# Sequence edits in a minibinder against a MerR transcriptional regulator

The target is a DNA-binding transcriptional regulator of the MerR family from Eubacteriales, possibly a single domain of the protein.

Target sequence: MKQYSIRVISEITQFPASTLRYYEKLGLLKGVERDKNGLRIYNEVHLQQLRSIKCFKDCGMSLGEICKFYKYENDLEGNIEEILDLILNSEKELTDRIGEMQEQLLHIQHKVRYYQGIKHAIVHHEKWGRFEDYA

Starting 90-residue minibinder: MSKKEHPEILKKFLEDMKEASKSGKISSEELFERLKDLGENGENIDELVRPLILMAAEEEDADDAIEGIEMIIEELEHLIAKEEKAEKEQ

Predicted starting complex, target first:
Amino acid sequence: MKQYSIRVISEITQFPASTLRYYEKLGLLKGVERDKNGLRIYNEVHLQQLRSIKCFKDCGMSLGEICKFYKYENDLEGNIEEILDLILNSEKELTDRIGEMQEQLLHIQHKVRYYQGIKHAIVHHEKWGRFEDYA
Amino acid sequence: MSKKEHPEILKKFLEDMKEASKSGKISSEELFERLKDLGENGENIDELVRPLILMAAEEEDADDAIEGIEMIIEELEHLIAKEEKAEKEQ
């Protein structure tokens, strides 16, 4: 199994080295071994763990919520409602962000139509309209 | 101290740490002691954040402490934003 130093896995995952050490202390990153000099050794399982944490983080989960998710997952039958609450809230937050980005897209598309209209008018020696005329 | 003030306090710490690292004339040891005091004695600090502050205060390298403080600021701002959104939806 391929092994990584803290510096290399930090570069691969884009997590700062201090973050990786703290994730280990929190129990989010399990099974980190040490070499004969006491330096941390990471492997592909840790890389997969870190990618999972990054995915949850990118979905808008706080560190505290990520910790709760993995704690709840240790007993699915007892914690399934808590797990669903976390995931459904993350889904809603992500959906809201997508909606905001879609509104931004509509605005820039309106600007595209406006400036295309100006270009057309210039080429044809015409006056161009107002911004709202190109909705 | 309100939870909303913690990011600003830590941003000030971040700037002080960067200045101490550059100048070499300002002892970072005093800054690490102040950070440790904040982690041990700070009011209204989130239960996940307090250990983060203490861990940053234990770093031997200012650059590692800076990275830890940046992570803490990001987490605090995330928690504040979630709390404000939840309040508006009630």

The target site spans Pro16 to Leu26, Lys57 to Cys67 and Lys92 to Asp96, and is helical apart from Pro16 and a loop from Gly60 to Ser62. All structures and binding effects described here are computed, not measured. Each mutant is compared with the parent sequence, the best design up to that point.

## Lysine 25 to asparagine and glutamate 67 to histidine

Binder Lys25 lies in a loop and Glu67 in helix 4. Their contacts are unknown, since the starting design cannot be placed reliably. The mutant's predicted grip on the target tightens, and it becomes the parent sequence. His67 rests against target Pro16, while Asn25 makes no lasting contact. A ring may suit the proline surface better than a carboxylate, but neither edit is tested alone.

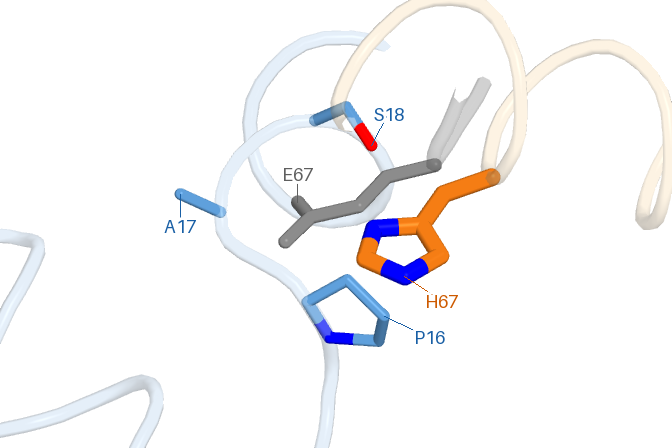
Glutamate 67 to histidine near target Pro16, Ala17 and Ser18, with the old side chain gray, the new one orange and target residues blue. Only one of the repeated predictions is pictured each time, with dashes for its possible hydrogen bonds; only those that persist from model to model count as bonds in the text.

## Asparagine 25 to glutamate, glutamate 58 to lysine and aspartate 64 to glutamate

Binder Asn25 and Glu58 (helix 3) have no stable target contacts. Asp64, in helix 4, touches target Ser18 and forms a salt bridge with Arg21. The prediction is a probable loss in affinity. The binder no longer has a well-defined position, and any of the three edits could be responsible.

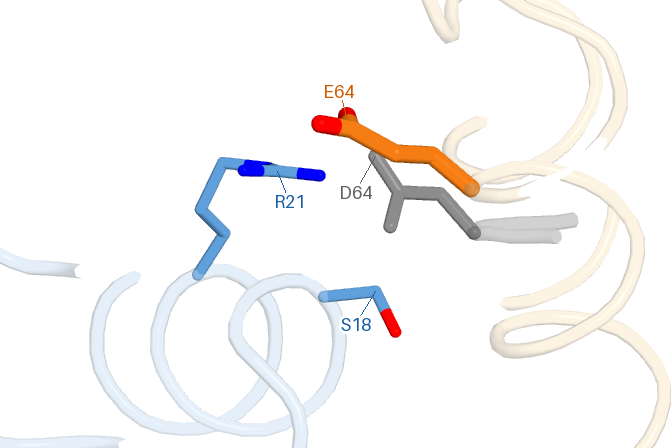
Aspartate 64 to glutamate near target Ser18 and Arg21, with the mutant overlaid on the parent's pose.

## Aspartate 64 to glutamate

This edit alone lengthens the binder side chain that meets target Ser18 and Arg21. The change is predicted to hurt binding, and the pose again becomes uncertain. Because the charge is preserved, the extra methylene probably misplaces the carboxylate.

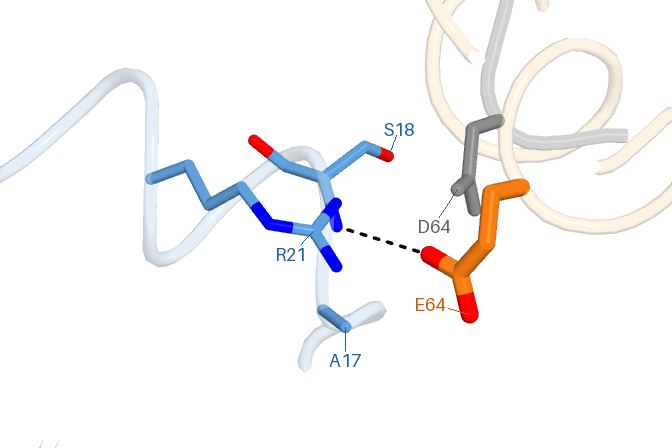
Aspartate 64 to glutamate beside target Ala17, Ser18 and Arg21.

## Glutamate 75 to tryptophan

Binder Glu75, in helix 4, hydrogen-bonds to the backbone of target Leu63 and Gly64 and lies against Leu63. Relative to the parent sequence, tryptophan makes a much poorer predicted binder, with no reliable placement. Glutamate probably caps exposed amides at the start of a target helix, which a bulky indole cannot do.

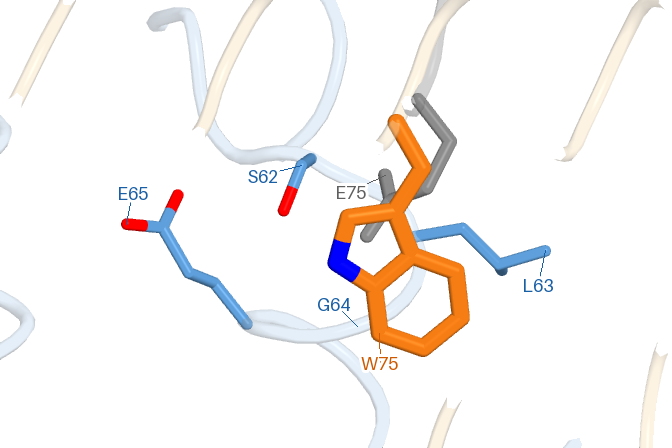
Glutamate 75 to tryptophan beside target Ser62, Leu63, Gly64 and Glu65.

## Methionine 55 to glutamine and methionine 71 to arginine

Binder Met55, in helix 3, contacts target Tyr22 and Lys25, and Met71, in helix 4, contacts Thr19 and Tyr22. The computed effect on binding is a large reduction, leaving the complex unresolved. Both edits bring polar groups to a tyrosine ring that likely prefers nonpolar neighbours, though their shares cannot be separated.

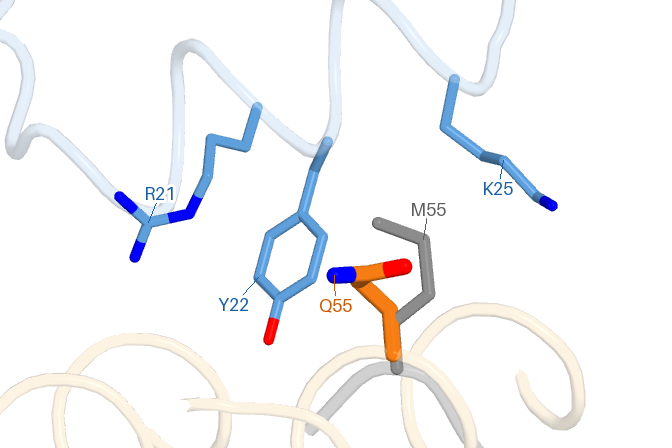
Methionine 55 to glutamine near target Arg21, Tyr22 and Lys25, with the mutant overlaid on the parent's pose.

## Aspartate 64 to proline and glutamate 74 to aspartate

In binder helix 4, Asp64 pairs with target Arg21 and touches Ser18, while Glu74 pairs with target Lys57. With these edits, predicted binding goes down sharply, and no dependable pose remains. Proline removes one charge and the shorter aspartate may fall short of the lysine, so both salt bridges could be lost.

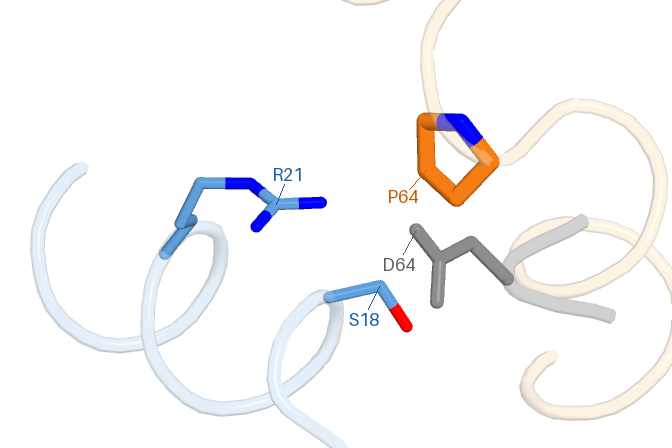
Aspartate 64 to proline beside target Ser18 and Arg21.

## Histidine 78 to lysine

Binder His78, in helix 4, leans on target Ser62. The lysine mutant's modelled grip tightens, and the edit is kept. Lys78 runs along target Gly60, Met61 and Ser62 and hydrogen-bonds to the Met61 backbone, while binder Lys82 gains a bond to the Gly60 backbone. Flexible amines appear to suit this loop's carbonyls, outweighing contacts lost by binder Glu59, Asp64 and Glu75.

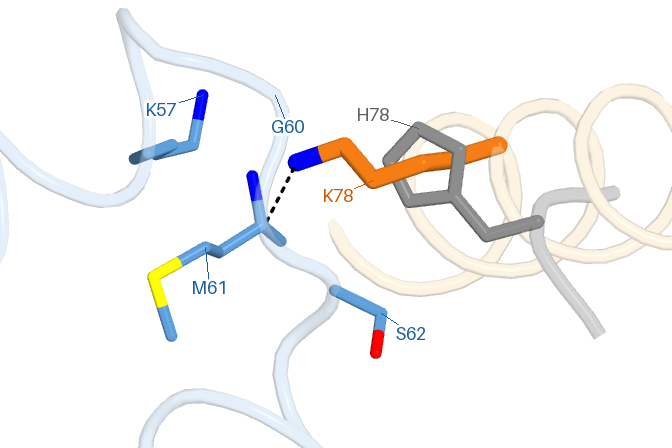
Histidine 78 to lysine beside target Lys57, Gly60, Met61 and Ser62.

## Methionine 55 to leucine

Binder Met55 sits against target Tyr22 and Lys25. The calculation points to a large loss in affinity, and the binder's placement becomes unreliable. Leucine is also hydrophobic, so its shorter, branched shape may be the difficulty in this particular parent sequence.

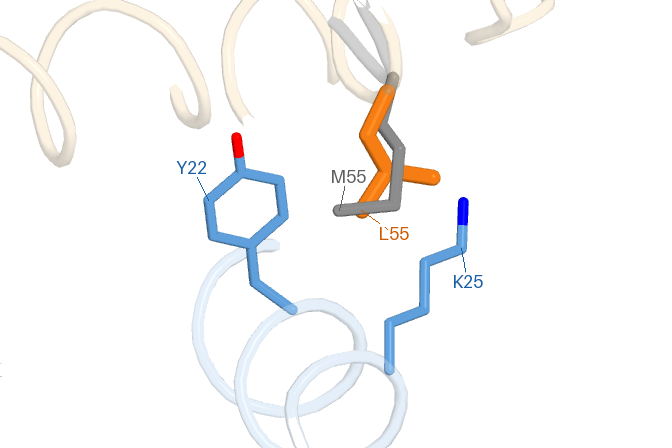
Methionine 55 to leucine near target Tyr22 and Lys25, with the mutant overlaid on the parent's pose.

## Phenylalanine 32 to alanine

Binder Phe32, in helix 2, has no persistent contact with the target. The change hurts predicted binding. Ala32 also stays clear of the target, and binder Met71 gains a contact with target Tyr23. The interface does not explain the loss; removing the ring may weaken the binder's own packing.

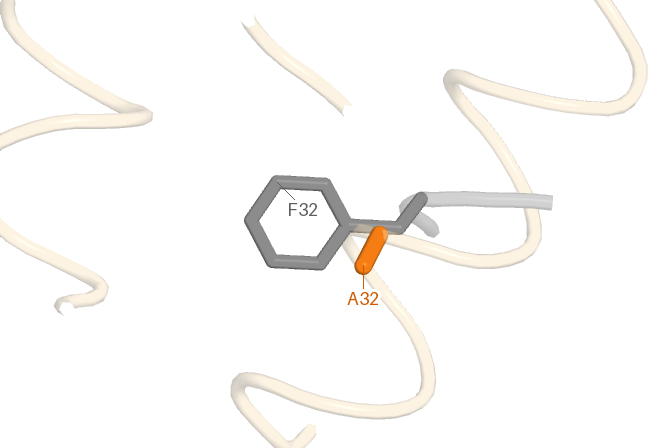
Phenylalanine 32 to alanine, with the parent overlaid on the new pose and no target residue close enough to draw.

## Serine 2 to threonine

Binder Ser2 lies in the N-terminal loop and does not engage the target. Threonine makes a poorer predicted binder than the parent sequence, although it makes no contact either. Binder Asp64 and Glu75 regain contacts with target Ser18 and Gly64, and Lys78 loses target Gly60. These shifts offer no clear explanation.

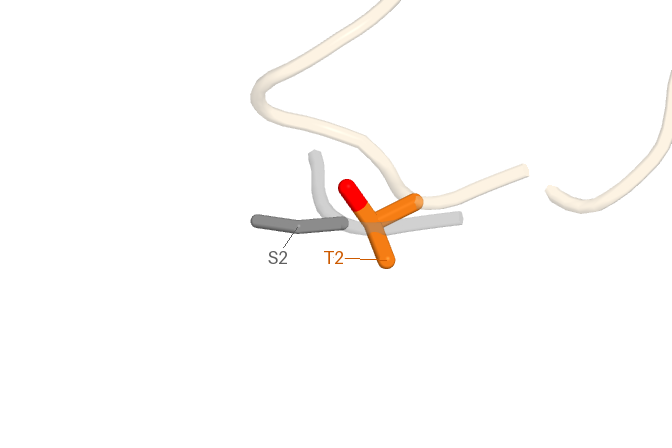
Serine 2 to threonine, with no target residue close enough to draw.

## Histidine 6 to leucine and proline 51 to lysine

Neither binder His6, in helix 1, nor Pro51, in helix 3, holds a contact with the target. The computed effect on binding is an improvement, and both edits are carried forward. Leu6 remains off the interface, but Lys51 and binder Met55 now reach target Leu26. Binder Glu59 recovers its hydrogen bond to target Tyr22, while Leu52 leaves that ring. Replacing proline may regularize helix 3 and supply an aliphatic stem for packing, although the edit is not isolated.

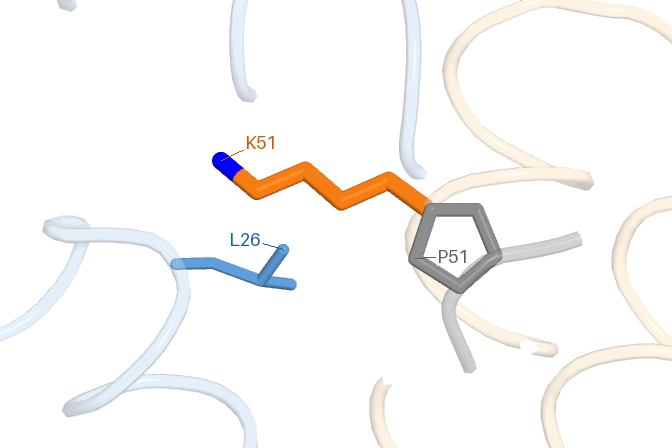
Proline 51 to lysine beside target Leu26.

## Glutamate 89 to glutamine

Binder Glu89, at the end of helix 4, forms a salt bridge with target Lys92 but also lies near the like-charged Asp96. With glutamine, predicted binding stays about the same, and the parent sequence is retained. Gln89 only grazes both residues. Losing an attraction and a repulsion together may roughly cancel.

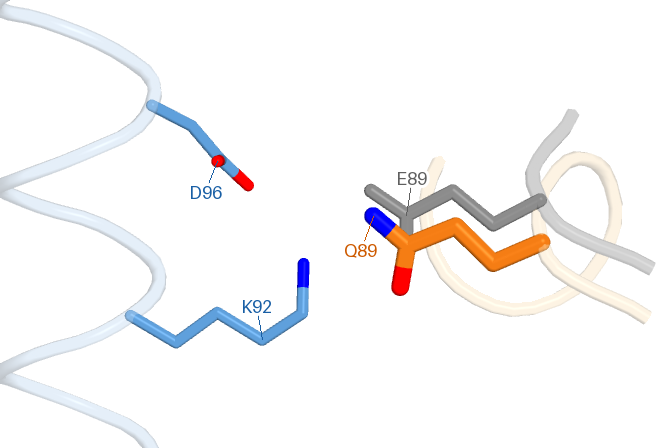
Glutamate 89 to glutamine beside target Lys92 and Asp96.

## Lysine 82 to valine

Binder Lys82, in helix 4, hydrogen-bonds to the target Gly60 backbone and forms salt bridges with Glu65 and Glu93. The valine mutant's predicted grip loosens. Val82 keeps none of these contacts, and binder Lys85 sits near target Lys92, a like charge. This acidic patch probably needs a long, positive side chain.

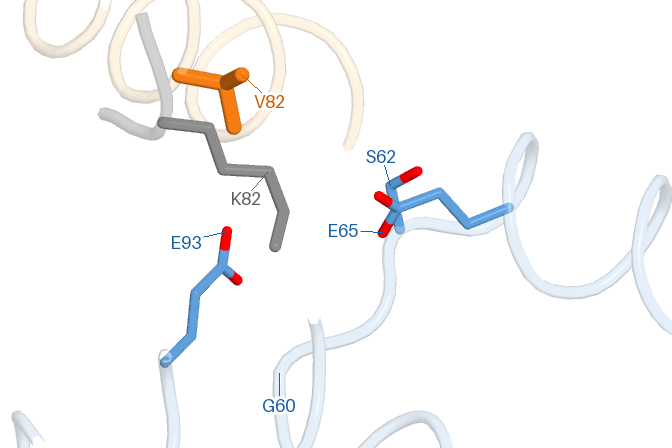
Lysine 82 to valine near target Gly60, Ser62, Glu65 and Glu93.

## Leucine 52 to glutamine and aspartate 64 to threonine

Binder Leu52, in helix 3, touches target Leu26. Asp64 pairs with target Arg21 and bonds to Tyr22 through its backbone. The modelled outcome is a probable loss in affinity. Gln52 hydrogen-bonds to target Tyr22, but Thr64 makes no lasting contact and binder Glu59 releases Tyr22. The new bond apparently cannot repay the lost salt bridge and hydrophobic packing.

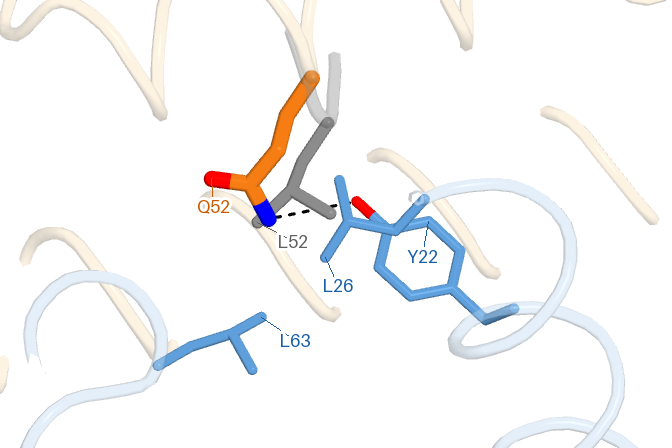
Leucine 52 to glutamine near target Tyr22, Leu26 and Leu63.

## Methionine 55 to leucine, with Leu6 and Lys51 present

Binder Met55 now contacts target Leu26 as well as Tyr22 and Lys25. The change is predicted to help binding and enters the parent sequence. Leu55 keeps all three contacts, while binder His67 gains packing against target Tyr22 and a hydrogen bond to the Thr19 backbone. The same edit was strongly unfavorable before Leu6 and Lys51 arrived, which suggests that helix 3 now presents leucine at a more suitable angle.

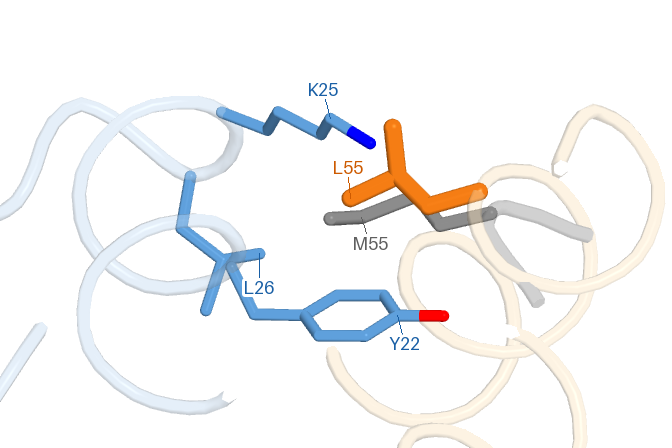
Methionine 55 to leucine beside target Tyr22, Lys25 and Leu26.

## Glutamate 75 to isoleucine and lysine 82 to arginine

Binder Glu75 hydrogen-bonds to target Ser62 and the backbone of Leu63 and Gly64, while Lys82 engages target Gly60, Glu65 and Glu93. Relative to the parent sequence, the mutant is a far poorer predicted binder and cannot be placed with confidence. Isoleucine, like tryptophan, cannot cap the target helix. That is the likelier cause, since arginine preserves the charge, but arginine is not tested alone.

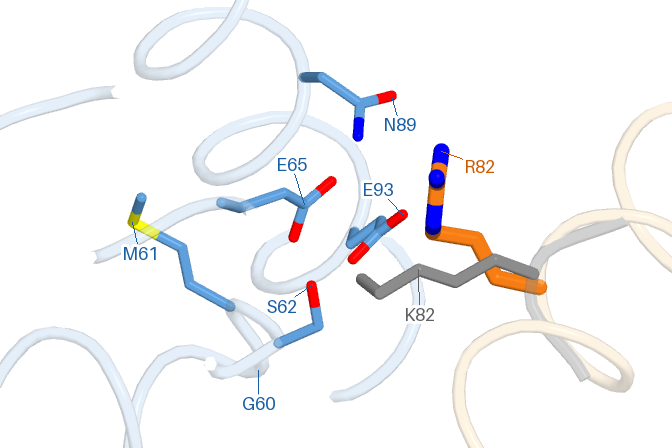
Lysine 82 to arginine near target Gly60, Met61, Ser62, Glu65, Asn89 and Glu93, with the mutant overlaid on the parent's pose.

## Leucine 48 to methionine

Binder Leu48, in helix 3, rests on target Leu63. The computed effect on binding is essentially neutral, and the edit is not kept. Met48 additionally reaches target Leu26, Gly64 and Cys67, but binder Glu75 loses its hydrogen bond to target Ser62. Broader packing may be offset by that loss.

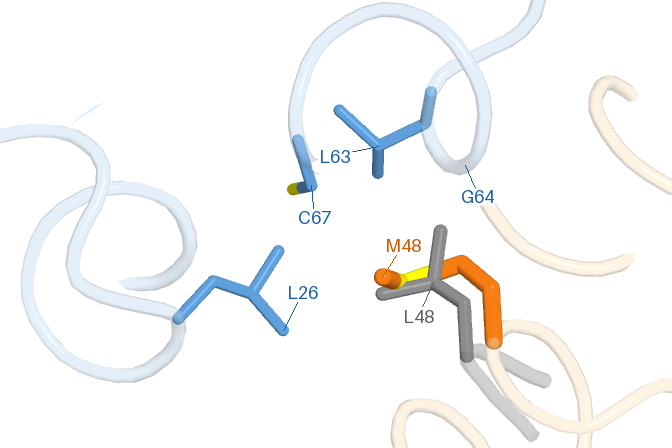
Leucine 48 to methionine beside target Leu26, Leu63, Gly64 and Cys67.

## Leucine 48 to phenylalanine, glutamate 59 to methionine and glutamate 89 to phenylalanine

Binder Leu48 touches target Leu63. Glu59, in a binder loop, hydrogen-bonds to target Tyr22 and pairs with Lys25, and Glu89 pairs with target Lys92. With these edits, predicted binding goes down steeply. Phe48 makes the same contacts as Met48, Met59 keeps only packing, and Phe89 loses the target. Binder Asp64 and His67 also release target Tyr22. Since position 89 tolerates losing its charge, the missing polar bonds at 59 are a plausible cause, although the bulk of Phe48 may contribute.

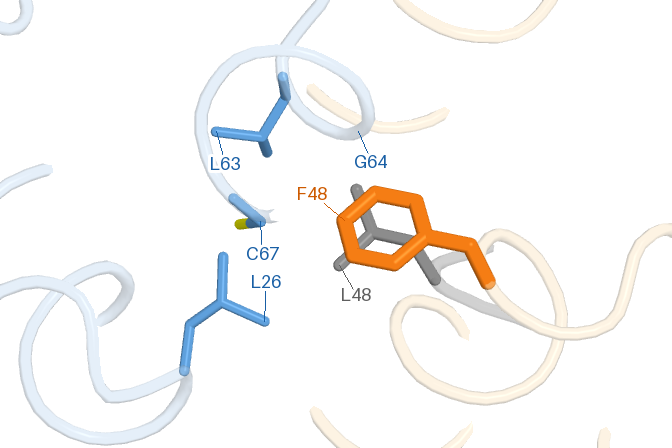
Leucine 48 to phenylalanine beside target Leu26, Leu63, Gly64 and Cys67.

## Proline 7 to leucine, glycine 42 to alanine and leucine 48 to valine

Binder Pro7, in helix 1, and Gly42, in a loop, have no stable target contacts, while Leu48 meets target Leu63. The mutant's predicted grip tightens, and all three edits are kept. Val48 contacts target Leu63 and Gly64, whereas Leu7 and Ala42 remain off the interface. Valine may fit more snugly, or the other edits may steady the binder's fold; the effects are not separable.

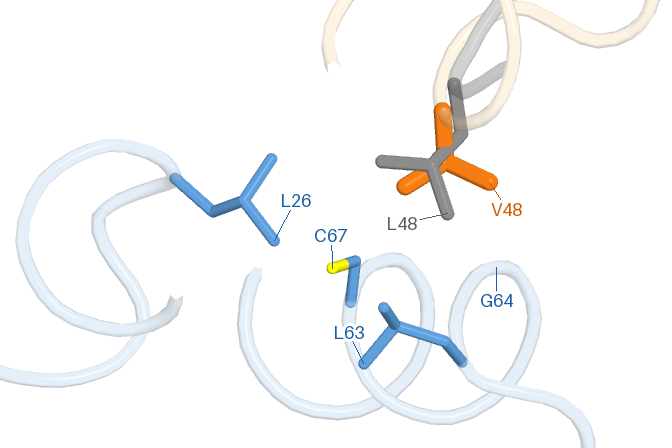
Leucine 48 to valine near target Leu26, Leu63, Gly64 and Cys67.

## The resulting design

This last mutant is the best overall, with a confidently modelled interface and far better predicted binding than the start. It carries the new binder residues Leu6, Leu7, Asn25, Ala42, Val48, Lys51, Leu55, His67 and Lys78.

Final sequence: MSKKELLEILKKFLEDMKEASKSGNISSEELFERLKDLGENAENIDEVVRKLILLAAEEEDADDAIHGIEMIIEELEKLIAKEEKAEKEQ

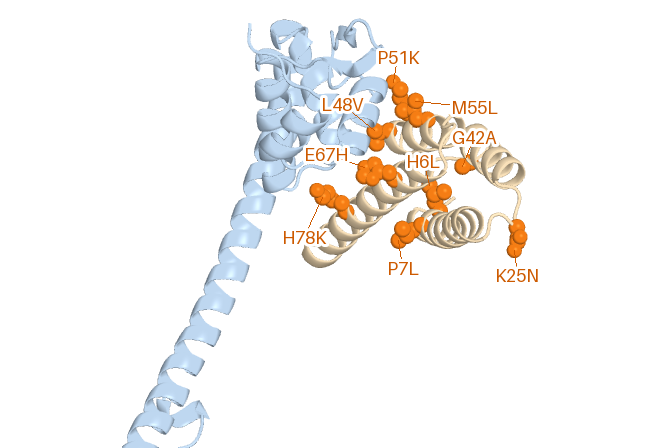
The final complex, with the target pale blue, the binder pale orange and side chains that differ from the start shown as orange spheres.

## What the target wants from a binder

The predictions favor nonpolar packing from binder helices 3 and 4, bordered by precisely placed polar groups. Binder Val48, Leu52, Leu55, Met71 and the stem of Lys51 together cover target Tyr22, Tyr23, Leu26 and Leu63. Binder His67 adds a ring that lies against target Pro16 and Tyr22 and hydrogen-bonds to Thr19.

Among acidic binder residues, the predictions favor the short Asp64 opposite target Arg21, and Glu75 at the backbone of target Leu63 and Gly64. Glu59 opposite target Tyr22 and Lys25, and Glu74 opposite Lys57, also appear useful, though neither is tested alone. Lysines at binder positions 78 and 82 suit the target's Gly60 to Ser62 loop, with Lys82 also pairing with target Glu65 and Glu93. Further along, binder Lys85 pairs with target Asp96, and position 89 accepts glutamate or glutamine.

The predictions disfavor replacing binder Asp64 or Glu75, shortening Lys82, trimming Phe32 or, on evidence from combined edits, introducing polar residues at 52, 55 and 71. Extra contacts from a larger residue at binder position 48 bring no computed gain, and the preference for leucine or methionine at 55 depends on the surrounding sequence.